# Side-chain chemistry at the interface of a minibinder and a Natrinema cupin

An arginine projects from a loop of the target, a cupin from Natrinema, and stands out in a site where acidic side chains outnumber basic ones. The binder is a helical protein of 67 residues. Every structure and effect on binding described here is a model's prediction, plausible but unmeasured.

Target sequence: MRYSVVDPGDLERVDERPCDLRRLSDAAGMENVAINRFDAEPGEQLPLAYHSHETQEEVFVVLSGTLHVETPDEEFTVPQGSLFAVEPGAPQRAYNPDDADDSVSVIAVGAPAVDGDAVPYEPEE

Starting binder: GFYEEALRLLKDNGVELKKEIMSKIKAANLNEKQEDKIIAVIKESLKKGKSDETIKIYVMVIIDGKN

This is the structural model for those sequences.
């Protein structure tokens, strides 16, 4: 099909994830980009773990709520309507803090869409 | 090979860790780069004394790779 509409509400939640993840680009049959919908309640994180991507650029577009992102350099807060961009090799952990008032909804885009690009990161202590 | 090396590294870890990791590895269509990363992360995690749960999560990051 040349065109498609994907409604996240028509998709099943991906199993064994720390928050509600729906794989939009896979449902649309897209091959060059990974596009995912995340919905995180207070206290939930988006990724499985703190990590980096070796080749993929990644952005988070905040649809509602406020996204927090932990990095080795500093903590970022990303309000509704803003975009957070991550270069290849930069570690991060996106999350919704325990004391948040609302859930956070995010569209995450990664390009290129490659398997096995993620590497877990252990923060310095 | 890869499977045998992974099992050898995890010989002293819990039965459930080995079972879960090997199930996920066999179900995935892993390339050689992912295999090398999985072996490396298991070795490093064992050296640092990481828990079975942490090792599982780290392997799943490499397998599930899309974010």
């Amino acid at each position: 099909m040349r065109y498609s509409v994907v409604d996240p509400g028509d998709l099943e939640r991906v199993d064994e994830r720390p928050c509600d993840l729906r794989r939009l680009s896979d449902a649309a049959g897209m091959e060059n980009v990974a596009i995912n919908r995340f919905d995180a309640e207070p206290g939930e994180q988006l990724p499985l773990a703190y990590h980096s991507h070796e080749t993929q650029e990644e952005v988070f577009v905040v649809l509602s709520g406020t996204l927090h992102v932990e990095t080795p350099d500093e903590e970022f807060t990303v309000p509704q309507g803003s975009l957070f961009a991550v270069e290849p090799g930069a570690p991060q952990r996106a999350y919704n803090p325990d004391d948040a008032d609302d859930s956070v909804s995010v569209i995450a885009v990664g390009a290129p869409a490659v398997d096995g690009d993620a590497v877990p990161y252990e923060p310095e202590e | 090979g890869f499977y045998e090396e992974a099992l050898r590294l995890l010989k002293d870890n819990g039965v459930e860790l080995k079972k879960e990791i090997m199930s996920k590895i066999k179900a995935a269509n892993l390339n050689e780069k992912q295999e090398d990363k999985i072996i490396a992360v298991i070795k490093e995690s064992l050296k640092k004394g990481k828990s079975d749960e942490t090792i599982k999560i780290y392997v799943m990051v490499i397998i599930d790779g899309k974010n």

In the starting complex, that arginine, target R17, meets binder D64 and N67. All mutations are in the binder, and each mutant is built on and compared with the current lead, the best design so far.

## 1. K37R and Y58Q

Binder K37 forms a salt bridge with target E54 and hydrogen-bonds to the G116 backbone, while binder Y58 rests against target P120 and E122 and hydrogen-bonds to the latter. With both replaced, predicted affinity is lower, and the mutant cannot be placed reliably. Arginine keeps the charge but may fit differently, and glutamine lacks a ring to lay against proline; either could be responsible.

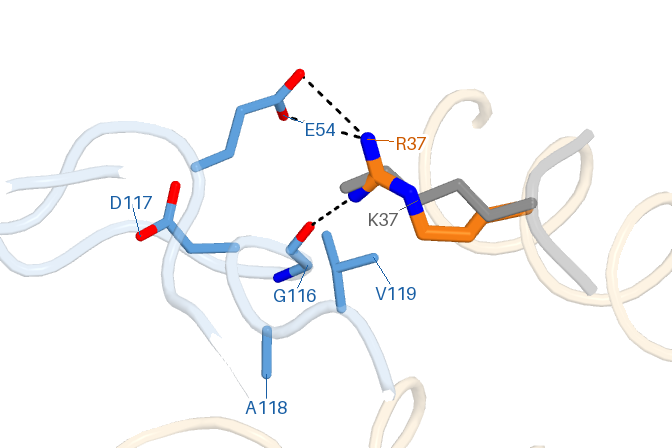
K37R near target E54 and G116, with the old side chain gray, the new one orange and target residues blue. Dashes in these pictures mark polar contacts in a single prediction; the text goes by what most predictions agree on, which may be fewer bonds.

## 2. A6S, K24E, I39K and K66N

Binder K24 and K66 form salt bridges with target E16 and D26, respectively; binder A6 and I39 make no lasting contact. Computed binding is essentially unchanged. E24 now faces the like charge of target E16, and N66 only grazes target R17 and H53, suggesting that neither bridge is essential. The starting design remains the lead.

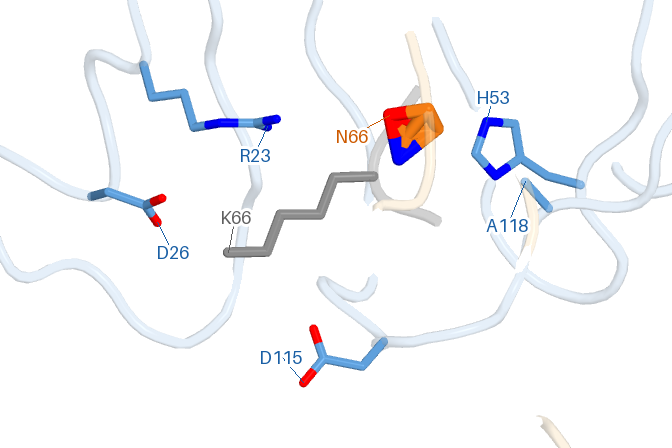
K66N with target R23, D26 and H53.

## 3. K24L, K37I, I57R and G65S

These mutations replace the binder lysines paired with target E16 and E54, the isoleucine against target L48, and a glycine that skims target H53 and the loop around G116. Predicted affinity is far lower, with no dependable binding mode. Losing two salt bridges while putting a charge beside a leucine could explain this, but the effects cannot be separated.

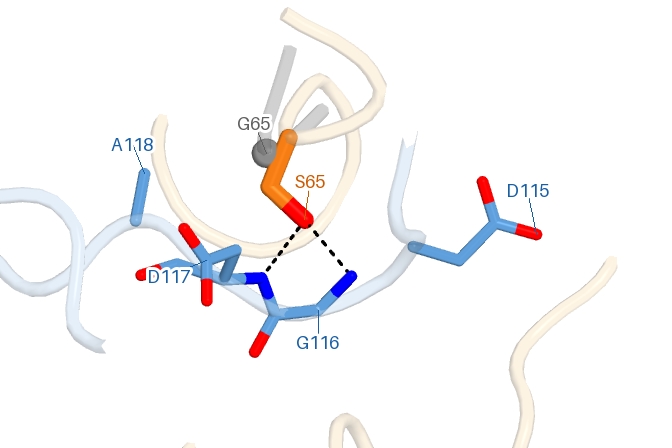
G65S beside target D115 to A118.

## 4. K47A

Binder K47, in the third helix, has no persistent contact with the target. Shortening it leaves predicted affinity about the same. Alanine makes no contact either, as suits a position outside the interface, and the mutation is not retained.

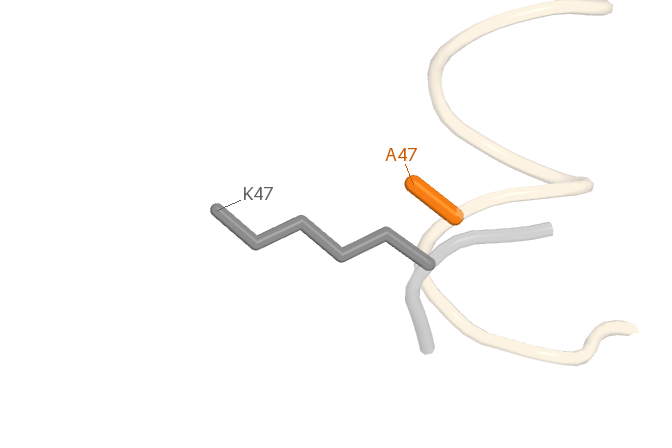
K47A, with no target residue near enough to be drawn.

## 5. K37F, Y58F, I62A and G65S

Binder K37 engages target E54 and G116, binder Y58 and I62 both lie against target P120, and binder G65 makes only glancing contacts. The combination is expected to reduce affinity sharply, and the model finds no convincing complex. Plausibly it removes too much at once: the lysine's charge, the hydroxyl available to target E122, and some nonpolar cover for the proline.

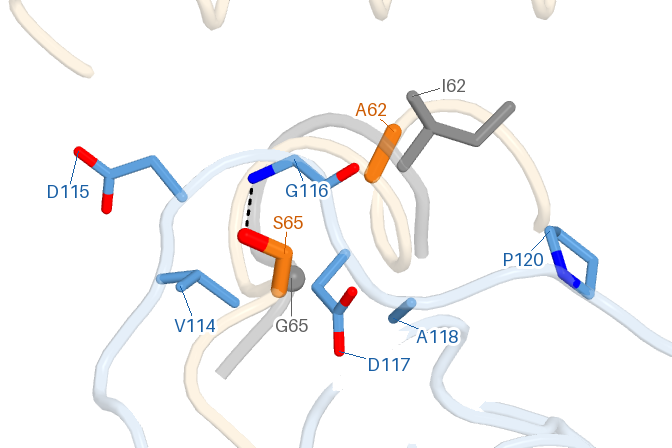
G65S and I62A near target G116, A118 and P120.

## 6. I57T

Binder I57 leans on target L48. With threonine here, computed binding holds roughly level. T57 merely brushes target L48 and A49, while binder N67 gains a hydrogen bond to target H53. The isoleucine's packing seems dispensable, but the lead stays as it is.

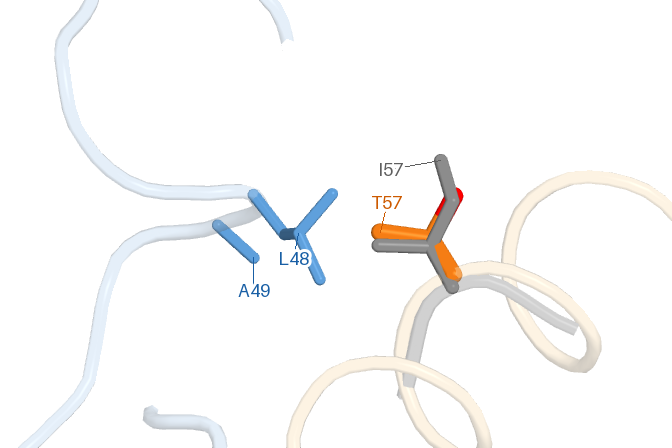
I57T next to target L48 and A49.

## 7. K50N and V61M

Binder K50 forms a salt bridge with target E122, and binder V61 sits against target L48, A118 and P120. Predicted affinity scarcely moves. N50 hydrogen-bonds to target E122, and M61 extends the packing to target A49 and H51. Binder Q34 also reaches target D115, but binder I62 leaves target P120. Gains and losses may cancel, and neither mutation is kept.

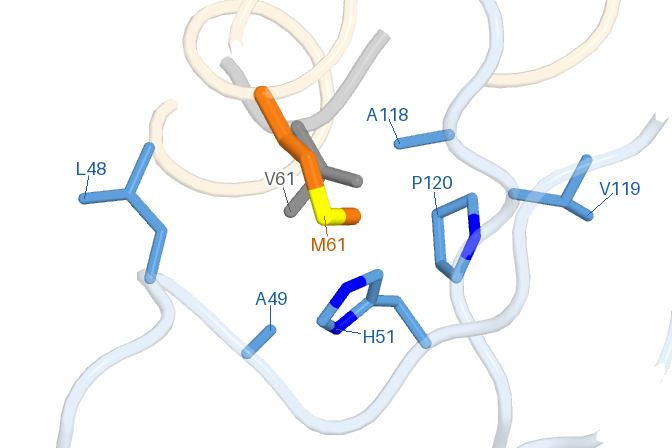
V61M among target L48, A49, H51, A118 and P120.

## 8. G65E

Binder G65, just beyond the fourth helix, lies in loose contact with target H53, V114 and G116 to A118. Glutamate here is expected to enhance affinity, and this mutant becomes the current lead.

E65 forms a salt bridge with target R17, hydrogen-bonds to the L48 backbone, and fits against P47, H51 and A118. Binder D64 and N67 gain hydrogen bonds involving target R17 and the A34 backbone, respectively, although binder I62 loses its packing on target P120. The glutamate probably succeeds by filling vacant space while finding polar partners for its carboxylate.

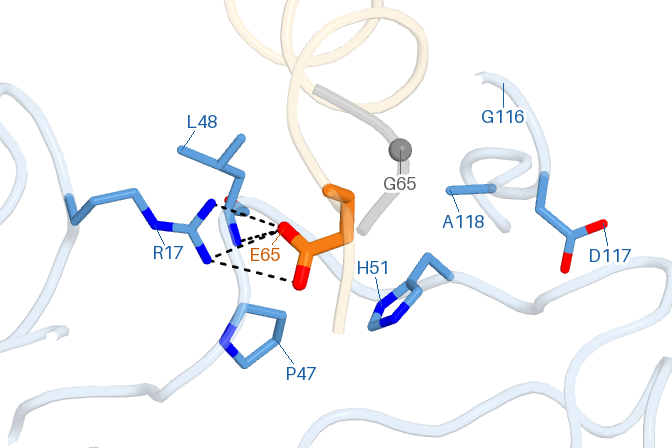
G65E with target R17, P47, L48, H51 and A118.

## 9. Q34E and V41F

Binder Q34 rests on target D115 and G116, and binder V41 just reaches target P120. Computed binding goes down steeply, and no trustworthy pose emerges. A new negative charge beside target D115 may be repelled, or the phenylalanine may be too bulky for its position.

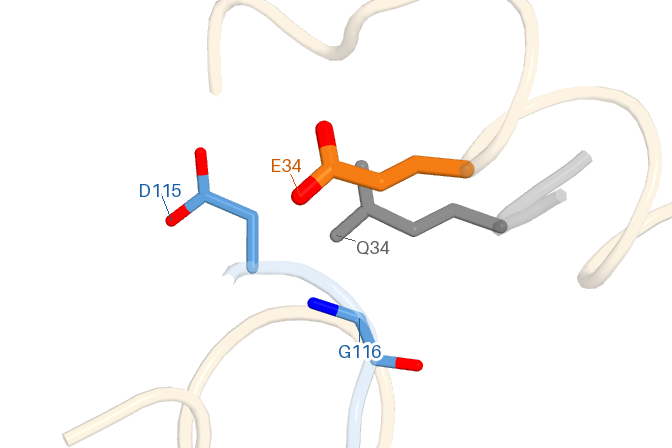
Q34E facing target D115 and G116.

## 10. E65L and N67M

Binder E65 holds target R17 and the L48 backbone; binder N67 hydrogen-bonds to the target A34 backbone and contacts E58 and A108. Predicted affinity is much lower for this pair. L65 touches only target D115, and M67 keeps the packing without the hydrogen bond. Binder D64 also loses its backbone bond to target R17. Renewed packing by binder V61 and I62 apparently cannot offset these polar losses.

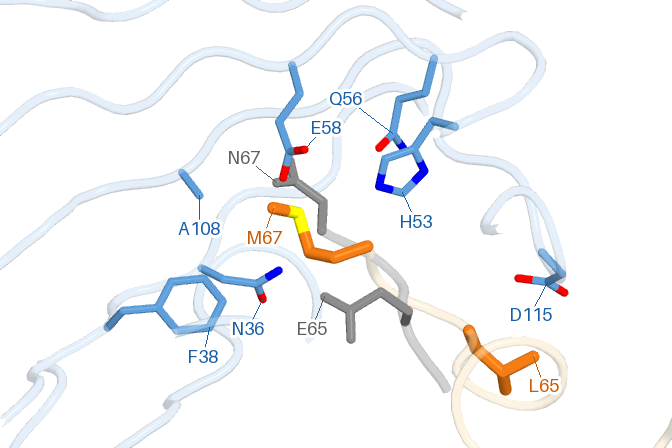
N67M and E65L with target F38, E58, A108 and D115.

## 11. K33F, I57Y, Y58L and N67P

Binder K33 pairs with target E54, I57 contacts target L48, Y58 engages target P120 and E122, and N67 bonds to the target A34 backbone. Together the mutations are expected to reduce affinity greatly, leaving the binder's placement uncertain. Loss of the tyrosine and a proline constraining the terminal backbone are both possible causes.

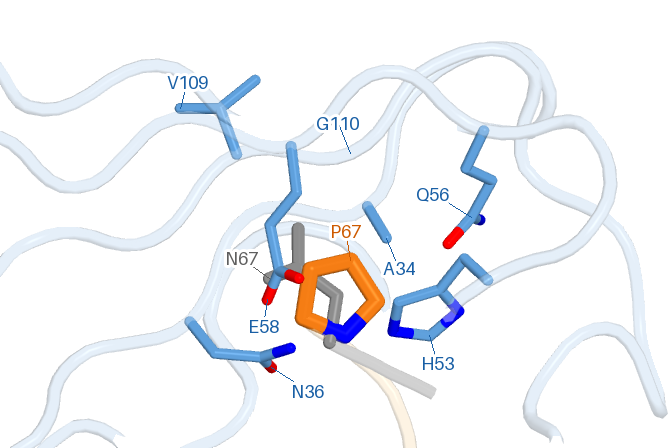
N67P near target A34, N36 and E58.

## 12. K33L, E35K, I57T and N67A

The affected binder contacts are K33 with target E54, I57 with target L48, and N67 with target A34, E58 and A108; binder E35 has no stable partner. Computed binding goes up, and all four mutations enter the lead.

A67 nestles against target A34, E58 and V109, and its backbone hydrogen-bonds to target N36. Binder N31 gains a hydrogen bond to the target D115 backbone, and binder K66 a salt bridge with that aspartate. L33 and T57 make only light contact, and K35 none. A better-seated terminus may contribute, as may added positive charge at position 35 near an acidic site, but no single mutation can be credited.

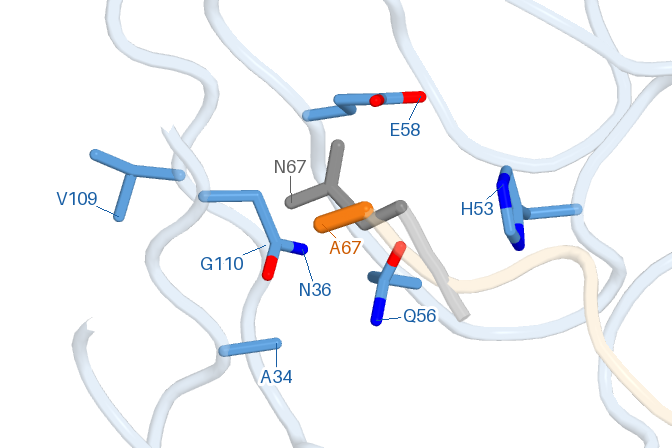
N67A with target A34, N36, E58 and V109.

## 13. E65L and A67V

Binder E65 again bridges to target R17 and bonds to the L48 backbone, while binder A67 lies against target A34, E58 and V109. Predicted affinity falls a long way. Yet L65 packs against target L48, H51 and A118, V67 adds target A108 and G110, and the backbone of binder K66 bonds to target N36. Mutant 10 shares E65L and its large loss, which implicates the missing carboxylate, although position 67 changes in both.

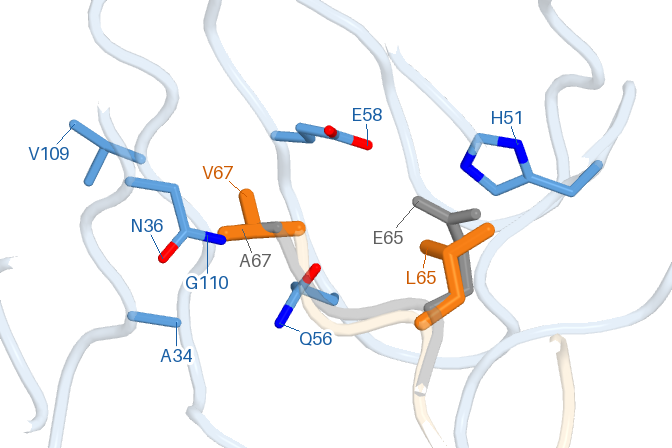
A67V and E65L near target A34, H51, V109 and G110.

## 14. D36T and K56Y

Binder D36 has no consistent target contact, and binder K56 only approaches target E16. Predicted affinity is higher, making this mutant the current lead. Y56 hydrogen-bonds to target E16, binder K66 now lies against target R23, and T36 stays clear of the target. The rigid tyrosine may position a donor better than flexible lysine does, though removing the charge of binder D36 could also help.

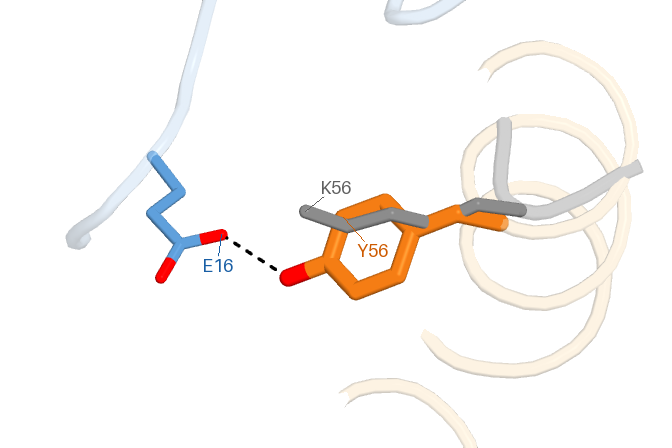
K56Y beside target E16.

## 15. L33F, I62Q, D64E and E65I

Binder L33 and I62 lightly touch the target loop around G116. Binder D64 forms salt bridges and backbone hydrogen bonds with target R17 and R23, and binder E65 also pairs with target R17. Computed binding drops heavily, and the complex is no longer predicted with confidence. Removing one carboxylate and extending the other probably disrupts the arginine contacts, though the other two mutations may share the cost.

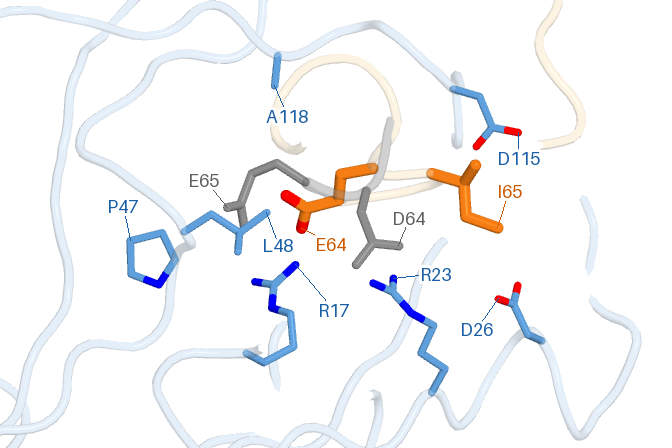
E65I and D64E near target R17, R23 and L48, with the mutant superposed on the earlier design's pose.

## 16. N31L, V61S, I62E and D64P

Binder N31 bonds to the target D115 backbone, V61 covers target A118 and P120, I62 skirts target G116 and A118, and D64 holds both target arginines. This set is expected to reduce affinity severely, and it yields no reliable arrangement. It removes polar and nonpolar contacts together, and proline may also distort the end of the fourth helix.

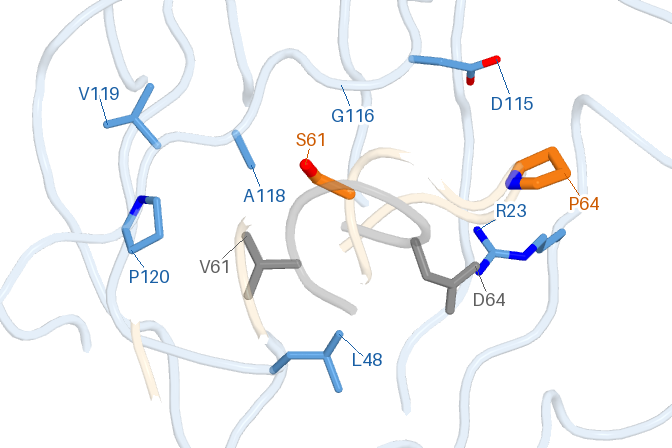
V61S and D64P near target R23, A118 and P120.

## What the predictions favor

The best design is mutant 14, which carries K33L, E35K, D36T, K56Y, I57T, G65E and N67A. Its interface is modelled with confidence, and its predicted affinity is far higher than that of the starting binder.

Final binder: GFYEEALRLLKDNGVELKKEIMSKIKAANLNELQKTKIIAVIKESLKKGKSDETIYTYVMVIIDEKA

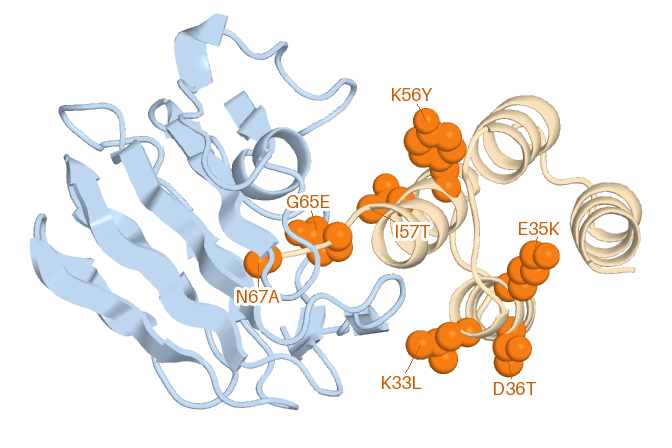
The final complex, with the target pale blue, the binder pale orange and side chains that differ from the start as orange spheres.

The predictions favor two acidic binder residues, D64 and E65, facing target R17, with D64 also engaging target R23. Glutamate at 65 has the firmest support, since it raises computed binding on its own. A small residue at binder position 67 suits target A34 and V109, and nonpolar V61 covers target A118 and P120.

The target's acidic groups are matched by cations and hydrogen-bond donors: binder K37 for E54, K66 for D115, Y56 and K24 for E16, and Y58, K48 and K50 for E122. Binder N31 and Q34 hold the target loop at D115 and G116. Binder positions 24, 47, 50 and 57 appear tolerant of some substitution.

The changes to avoid are hydrophobic residues at 65, even when they pack well, and replacement of binder K37, Y58 or D64. Combinations that add proline near the terminus, or pair an acid at 34 with bulk at 41, also fare poorly in the predictions. Each of these cautions rests on mutants carrying several changes, so the individual costs remain uncertain.